The target is an SH3 domain-containing protein from Cyanophyceae.

Target sequence: MNAPVKVRVIEAYTTPYPNPVKFEVGEQVSLGQRDDEYPGWIWVTASGGKEGWAPEVLLDIDASGSRATALETYSARELNTHEEEILTVYRELNEWYWVCNADGQMGWVPIKTVTRL

Starting minibinder sequence: NARSIWNEIQELRFPKRELMIEINRIKRAIEEEGLSEDSEEGRELQRLQREYQAVIERSRELKEELRELERQ

Predicted starting complex, target first:
Amino acid sequence: MNAPVKVRVIEAYTTPYPNPVKFEVGEQVSLGQRDDEYPGWIWVTASGGKEGWAPEVLLDIDASGSRATALETYSARELNTHEEEILTVYRELNEWYWVCNADGQMGWVPIKTVTRL
Amino acid sequence: NARSIWNEIQELRFPKRELMIEINRIKRAIEEEGLSEDSEEGRELQRLQREYQAVIERSRELKEELRELERQ
């Protein structure tokens, strides 16, 4: 068995986004433009009206390019972190880690704010 | 310093998000009402797109400055 990947926070991160977009597998969503800064992210408006960037790989984009069906359940939730905190990494997408902290909370953190153990 | 530049980059994410929300709202209004690019709404969309691109350009400039500092 492989040990889970652990990282240490080297720069505390505070999310500026209080209302993360989220969607469920099979949900139809509306698409906006792709992110000019980070390849692989696209603007999504979910059925509840929340909107934000989501990984394009999670979406089955239709022929028009304006709508998609979600291939996975996704949340754009980001975690606030403290320097020296240890996080367990579950996924890496487009310069972000999906992590779990010691309290069992999950969310995205920027890769640049952590270092591998 | 590098930490200050990093913080400024993170803070640009807020106007980037807010402008994208507004851009999508006005695009939707233009489509629903069949408005031209010469309408008040069409001109506002162009203004919002320019503001959005300025945020993107500023973010890219800061990222380049940060890279230079980290190489020192």

All structures and effects described here come from computed predictions of the interface, not from measurement.

The first mutant carries I56T and L66V in binder helix 2, where I56 rests against target E37 and L66 grazes target K112. Relative to the starting design, the edits greatly weaken the predicted association, so the start remains the incumbent, the design on which further edits are made. T56 keeps little contact with E37, V66 has no steady partner, and binder Q53 loses its hydrogen bond to target D36. The smaller side chains may loosen the hold on this acidic target loop.

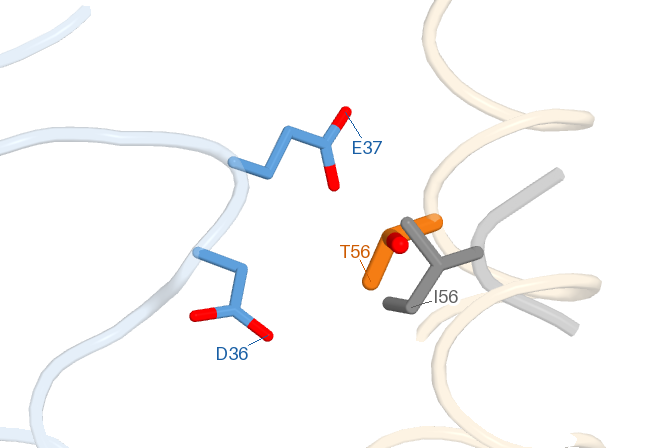
Binder edit I56T, with the old side chain in gray, the new one in orange, and target D36 and E37 in blue. Dashes in these pictures mark polar contacts in a single prediction; the text goes by what most predictions agree on, which may be fewer bonds.

The next mutant combines N7H and N24E in helix 1 with I56E and R60Y in helix 2. N7 brushes target E11, N24 brushes target G32, W43 and E51, I56 meets target E37, and R60 hydrogen-bonds to the backbone of target D36. What follows for predicted binding is severe impairment. The binder cannot be placed reliably, although repulsion between the new glutamates and target E51 and E37 is a plausible cause.

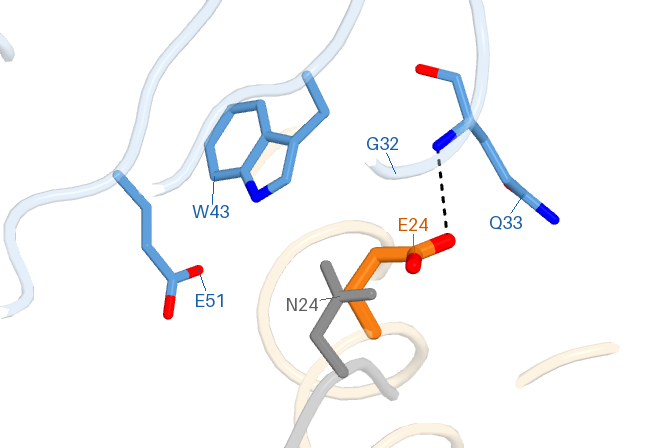
Binder edit N24E beside target G32, Q33, W43 and E51.

R17Y and N24H both alter helix 1. Binder R17 lies against target Y17 and hydrogen-bonds to the backbone of target E51, while N24 makes only glancing contacts. Carrying these edits, the binder is essentially unchanged in predicted binding, and the incumbent stays. The new tyrosine preserves both contacts and adds target W43, while H24 meets W43 and hydrogen-bonds to E51. This patch appears to accept rings, though the added contacts bring no clear benefit.

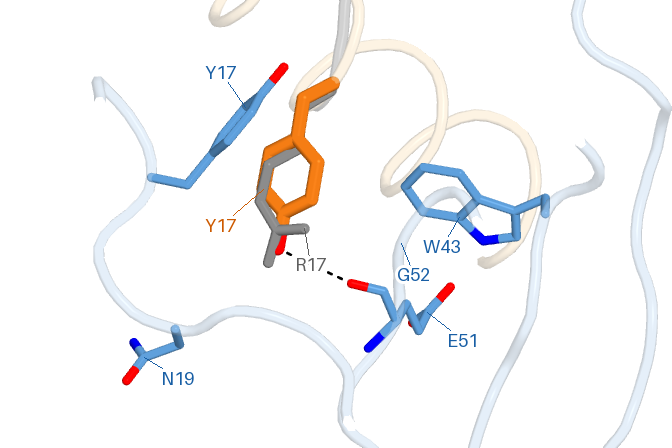
Binder edit R17Y among target Y17, W43 and E51.

Q10T, K16R, Q49L and E70Y span both helices. Binder K16 forms salt bridges with target D35 and E37 and leans on target W53, and E70 pairs with target K112. Q49 skims target Q33, and Q10 has no steady partner. With these edits, predicted affinity falls sharply. No dependable bound arrangement emerges, so disruption of the charge pairs is only a suspected cause.

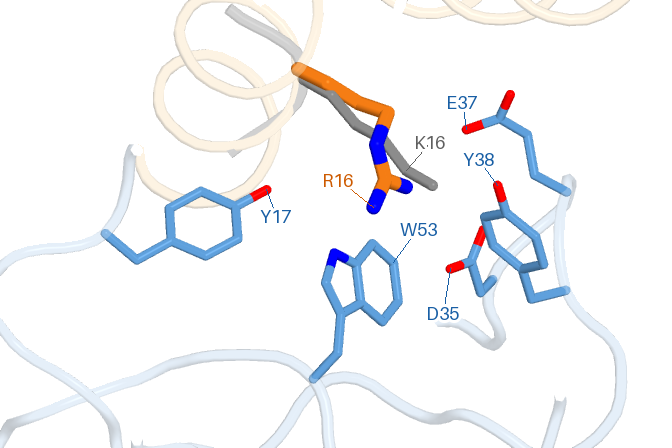
Binder edit K16R, overlaid on the earlier design's pose, with target D35, E37, Y38 and W53.

K16R is next paired with K27M in helix 1, replacing the lysine that bridges target D35 and E37 and another that just reaches target Q33. Relative to the incumbent, the pair greatly weakens the modelled association, and the binder's placement is again uncertain. Since K27 contributes little contact, suspicion falls on K16R. Arginine keeps the charge, but its broad guanidinium group may fit poorly between the acidic loop and target W53.

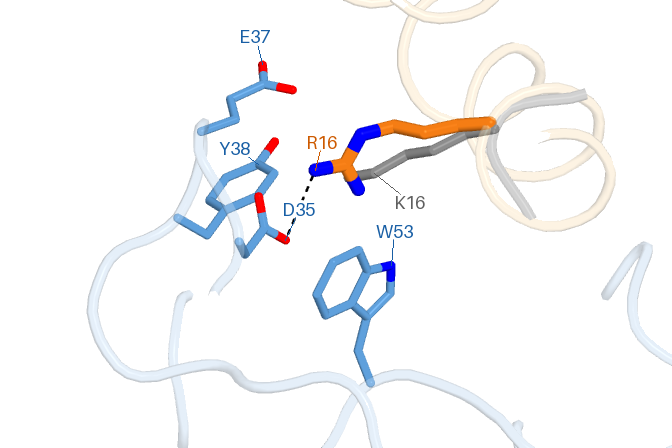
Binder edit K16R with target D35, E37, Y38 and W53.

Another mutant joins R13N to R60Y. In helix 1, binder R13 forms a salt bridge with target E78, hydrogen-bonds to target Y13, makes a backbone hydrogen bond with target Y17, and lies against Y17 and W96 of the target. R60 holds the backbone of target D36. The predicted consequence is a large impairment of binding. N13 retains only a faint contact with W96, Y60 has no steady partner, and binder Q53 releases D36, although binder R28 gains a salt bridge to target E51. Asparagine, short and neutral, probably cannot span this aromatic and acidic site.

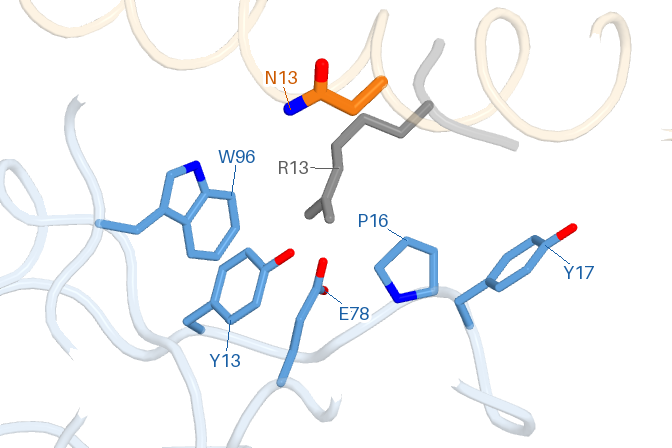
Binder edit R13N with target Y13, Y17, E78 and W96.

R13L and R17M replace the two helix 1 arginines that contact target Y17. Carrying them, the binder is strongly impaired in predicted binding. L13 keeps the backbone hydrogen bond and the contact with target W96, but loses target Y13 and E78. M17 lies against target Y17 and W43 without bonding to target E51. Contacts gained elsewhere, binder F14 with target P16 and binder R28 with E51, do not compensate. Nonpolar packing seems a poor substitute for the polar interactions of R13.

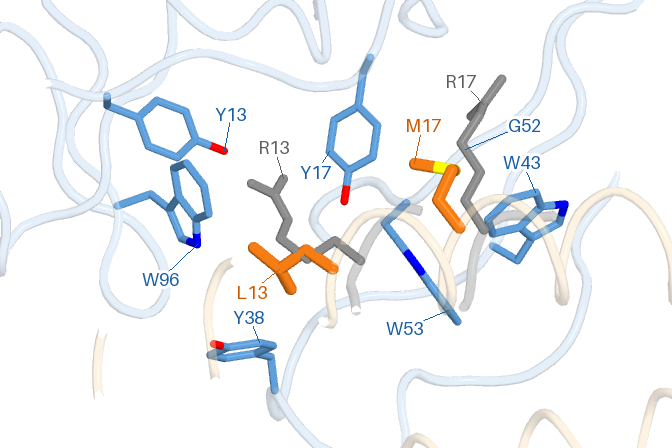
Binder edits R13L and R17M with target Y13, Y17, W43 and W96.

K16Y and N24V exchange the lysine facing target D35 and E37 and the asparagine at the edge of target W43. When both enter the binder, predicted affinity drops steeply. The complex is too uncertain for contacts to be read, but a bulky, neutral tyrosine could not reproduce the salt bridges of lysine.

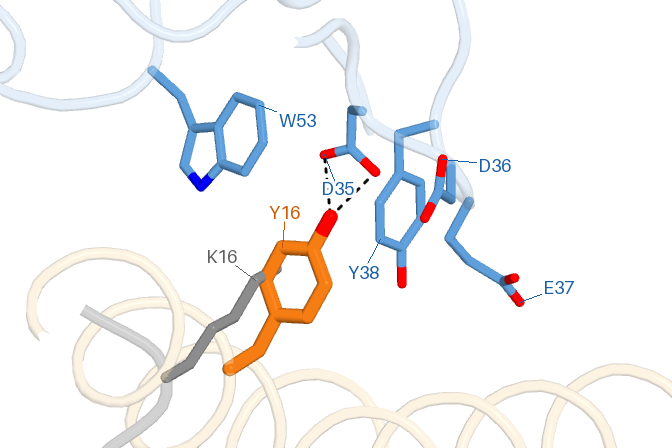
Binder edit K16Y with target D35, E37, Y38 and W53.

R13Y comes with Y52L, Q53M and E70K in helix 2. R13 engages target E78 and the nearby aromatic residues, Y52 skims target Q33, D36 and W53, Q53 bonds to D36, and E70 pairs with target K112. Relative to the incumbent, the set greatly weakens the predicted association and leaves no trustworthy placement. Losing the arginine and setting a positive charge near K112 may both contribute.

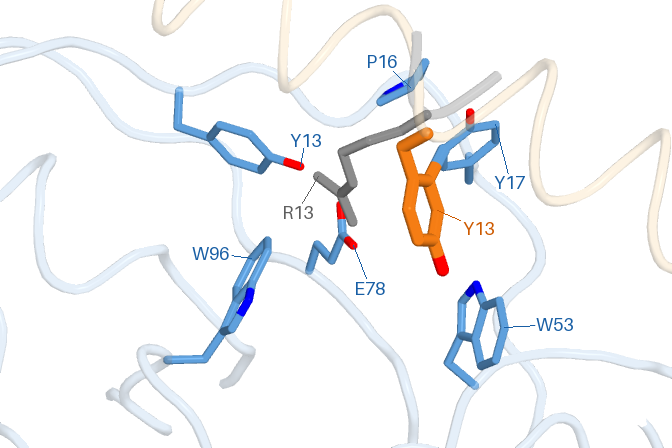
Binder edit R13Y with target Y13, Y17, E78 and W96.

The following mutant carries R3V and Q10M in helix 1 and Q49E and S59T in helix 2. R3 forms a salt bridge with target E11 and S59 hydrogen-bonds to target E37, while the two glutamines make little or no contact. What follows for modelled binding is a large impairment. Both polar links disappear, though T59 still rests on E37, and E49 has no steady partner. M10 settles against target W96 and P110, but the lost links may outweigh this new packing.

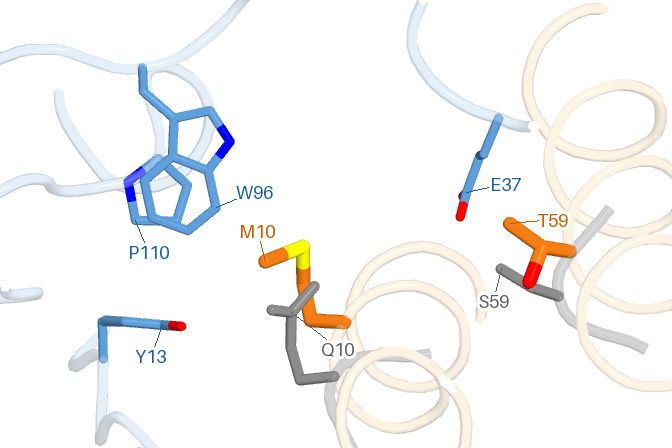
Binder edits Q10M and S59T with target Y13, E37, W96 and P110.

N7R and F14L change helix 1 residues that lightly touch target E11 and Y17, respectively. Carrying both, the binder is improved in predicted binding and becomes the incumbent. R7 and L14 touch the same partners just as lightly, so the contacts do not explain the gain. Longer-range attraction between R7 and E11 is possible, but neither edit can be credited alone.

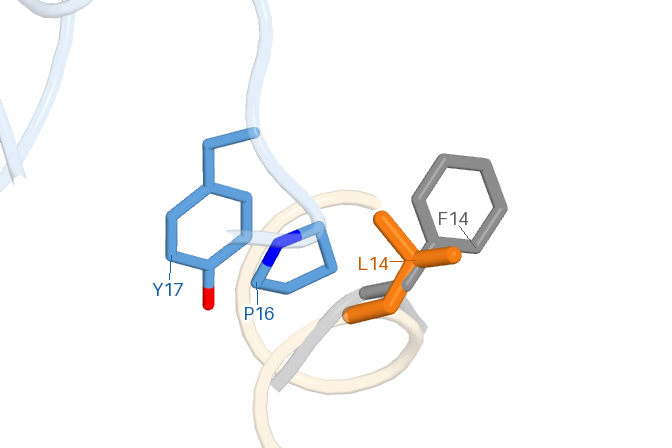
Binder edit F14L beside target P16 and Y17.

R17H and K63R are made on this new background. Binder R17 contacts target Y17 and the backbone of target E51, while K63 in helix 2 pairs with target E37 and hydrogen-bonds to target Y38. With these edits, predicted affinity roughly holds, and the mutant is not adopted. H17 keeps Y17 and trades the backbone bond for contact with target W43. R63 keeps the salt bridge and now rests against Y38 without bonding to it. These exchanges appear to be about even.

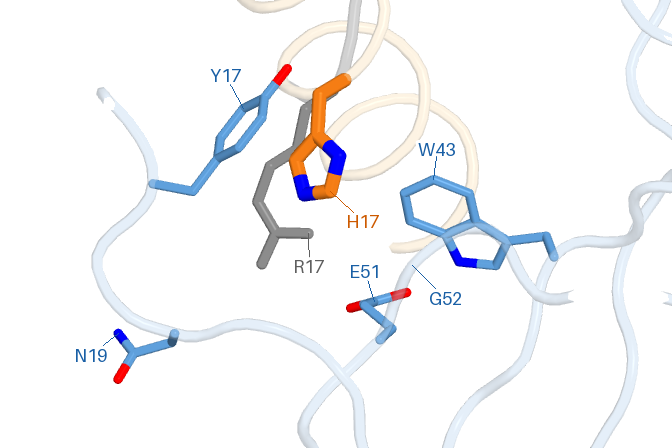
Binder edit R17H among target Y17, W43 and E51.

M20E and R28N lie further along helix 1, where M20 nestles against target Q33, W43 and W53 and R28 grazes target E51. Relative to the incumbent, the edits greatly weaken the computed association, and no reliable arrangement is found. The likeliest reason is the cost of putting a carboxylate where methionine covers two tryptophans.

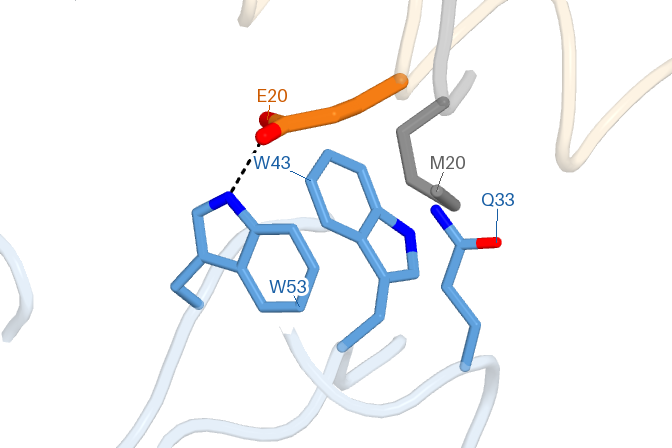
Binder edit M20E with target Q33, W43 and W53.

The binder is next changed by K16R and Y52T. K16 engages target D35, E37 and W53, and Y52 sits at the fringe of the same patch. The predicted result is severely impaired binding, with no well-defined placement. K16R has now accompanied large losses alongside different edits, which suggests a need for lysine's shape as well as its charge, although it has not been tested alone.

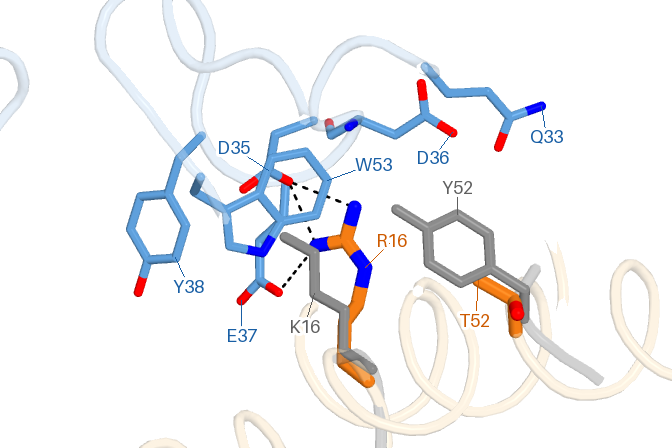
Binder edits K16R and Y52T with target Q33, D35, D36, E37 and W53.

N1S, Q10M, R17H and R60K are introduced together. N1, at the binder's terminus, has no steady partner, Q10 brushes target W96, R17 contacts target Y17 and E51, and R60 bonds to the backbone of target D36. Carrying these edits, the binder is improved in predicted binding, and all four pass into the incumbent. M10 lies against target Y13 and W96, H17 meets target Y17 and W43, and binder L14 now reaches target P16. The backbone bonds to E51 and D36 are lost. Fuller coverage of the aromatic surface may explain the gain, though no single edit is isolated.

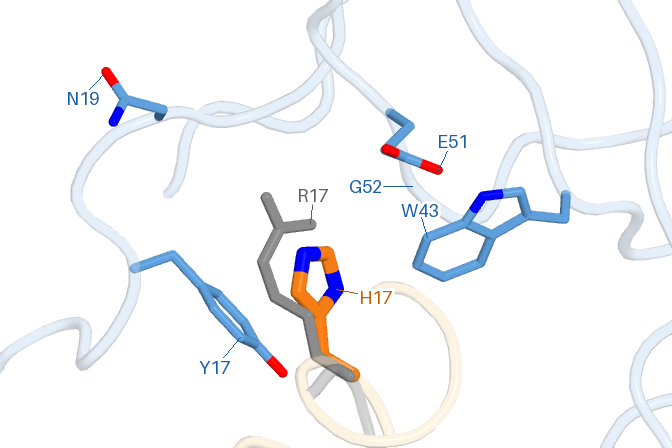
Binder edit R17H with target Y17, N19, W43, E51 and G52.

L14Y in helix 1 is combined with Q53M, K60F and K63I in helix 2. L14 rests on target P16 and Y17, Q53 bonds to target D36, K60 grazes D36, and K63 holds target E37 and Y38. With these edits, predicted affinity falls. Y14 keeps the same partners and F60 meets E37, but M53 and I63 make only marginal contacts. The loss probably reflects the removal of polar links to the acidic loop.

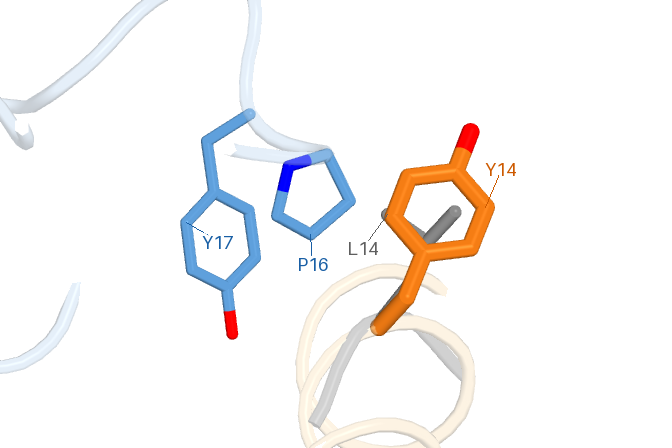
Binder edit L14Y beside target P16 and Y17.

K16D, H17Q and R28H in helix 1 accompany S59L in helix 2. K16 bridges target D35 and E37, H17 lies on target Y17 and W43, R28 skims target E51, and S59 bonds to E37. Relative to the incumbent, the edits greatly weaken the predicted association. D16 hydrogen-bonds to target W53 but brings a negative charge close to D35. Q17 keeps its packing, H28 has no steady partner, and L59 cannot bond to E37. Binder Q53 releases target D36, and binder K63 shifts its hydrogen bond from target Y38 to the E37 backbone. Charge repulsion and a disturbed polar network are the likely causes.

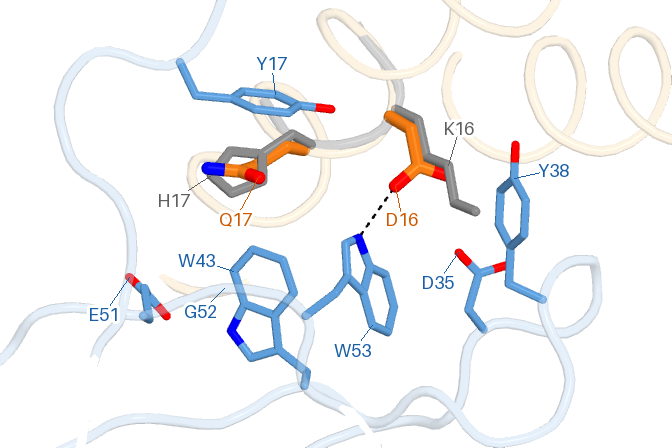
Binder edits K16D and H17Q with target Y17, D35, W43 and W53.

The best design overall carries N1S, N7R, Q10M, F14L, R17H and R60K. It is predicted to bind better than the start, with a confidently modelled interface in which binder R7 joins R3 in forming salt bridges to target E11.

Final sequence: SARSIWREIMELRLPKHELMIEINRIKRAIEEEGLSEDSEEGRELQRLQREYQAVIERSKELKEELRELERQ

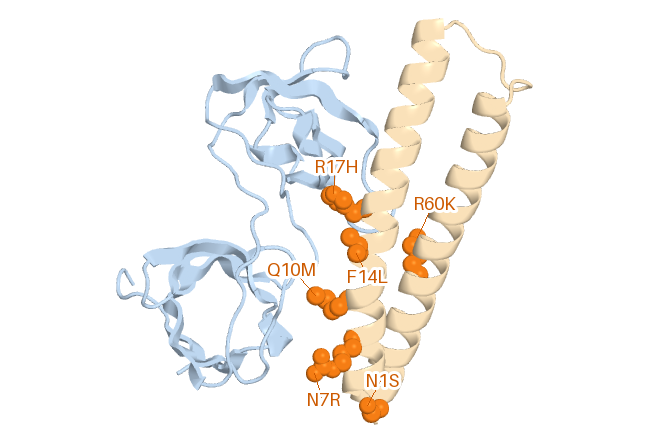
The final complex, with the target in pale blue, the binder in pale orange, and side chains that differ from the start as orange spheres.

The predictions favor a binder whose first helix covers the target's aromatic residues while offering positive charges to the acidic ones beside them. The central binder positions appear to be arginine at 13, reaching target Y13, Y17, E78 and W96; lysine at 16, bridging target D35 and E37; and methionine at 20, covering target W43 and W53. Every mutant altering one of these fares far worse, although each also carries other edits. Binder W6, M10, L14 and I21 extend the nonpolar surface, and position 17 accommodates arginine, tyrosine or histidine.

Around this core, the predictions favor arginines near target E11 and polar side chains on helix 2, where Q53, S59 and a basic residue at 63 hold the target loop from D36 to Y38. Binder I56 adds packing against that loop, and E70 pairs with target K112. They disfavor acidic residues at binder positions 16, 20 or 56, nonpolar replacements for the loop's hydrogen-bonding partners at 53, 59 and 63, and even the conservative exchange of lysine for arginine at 16.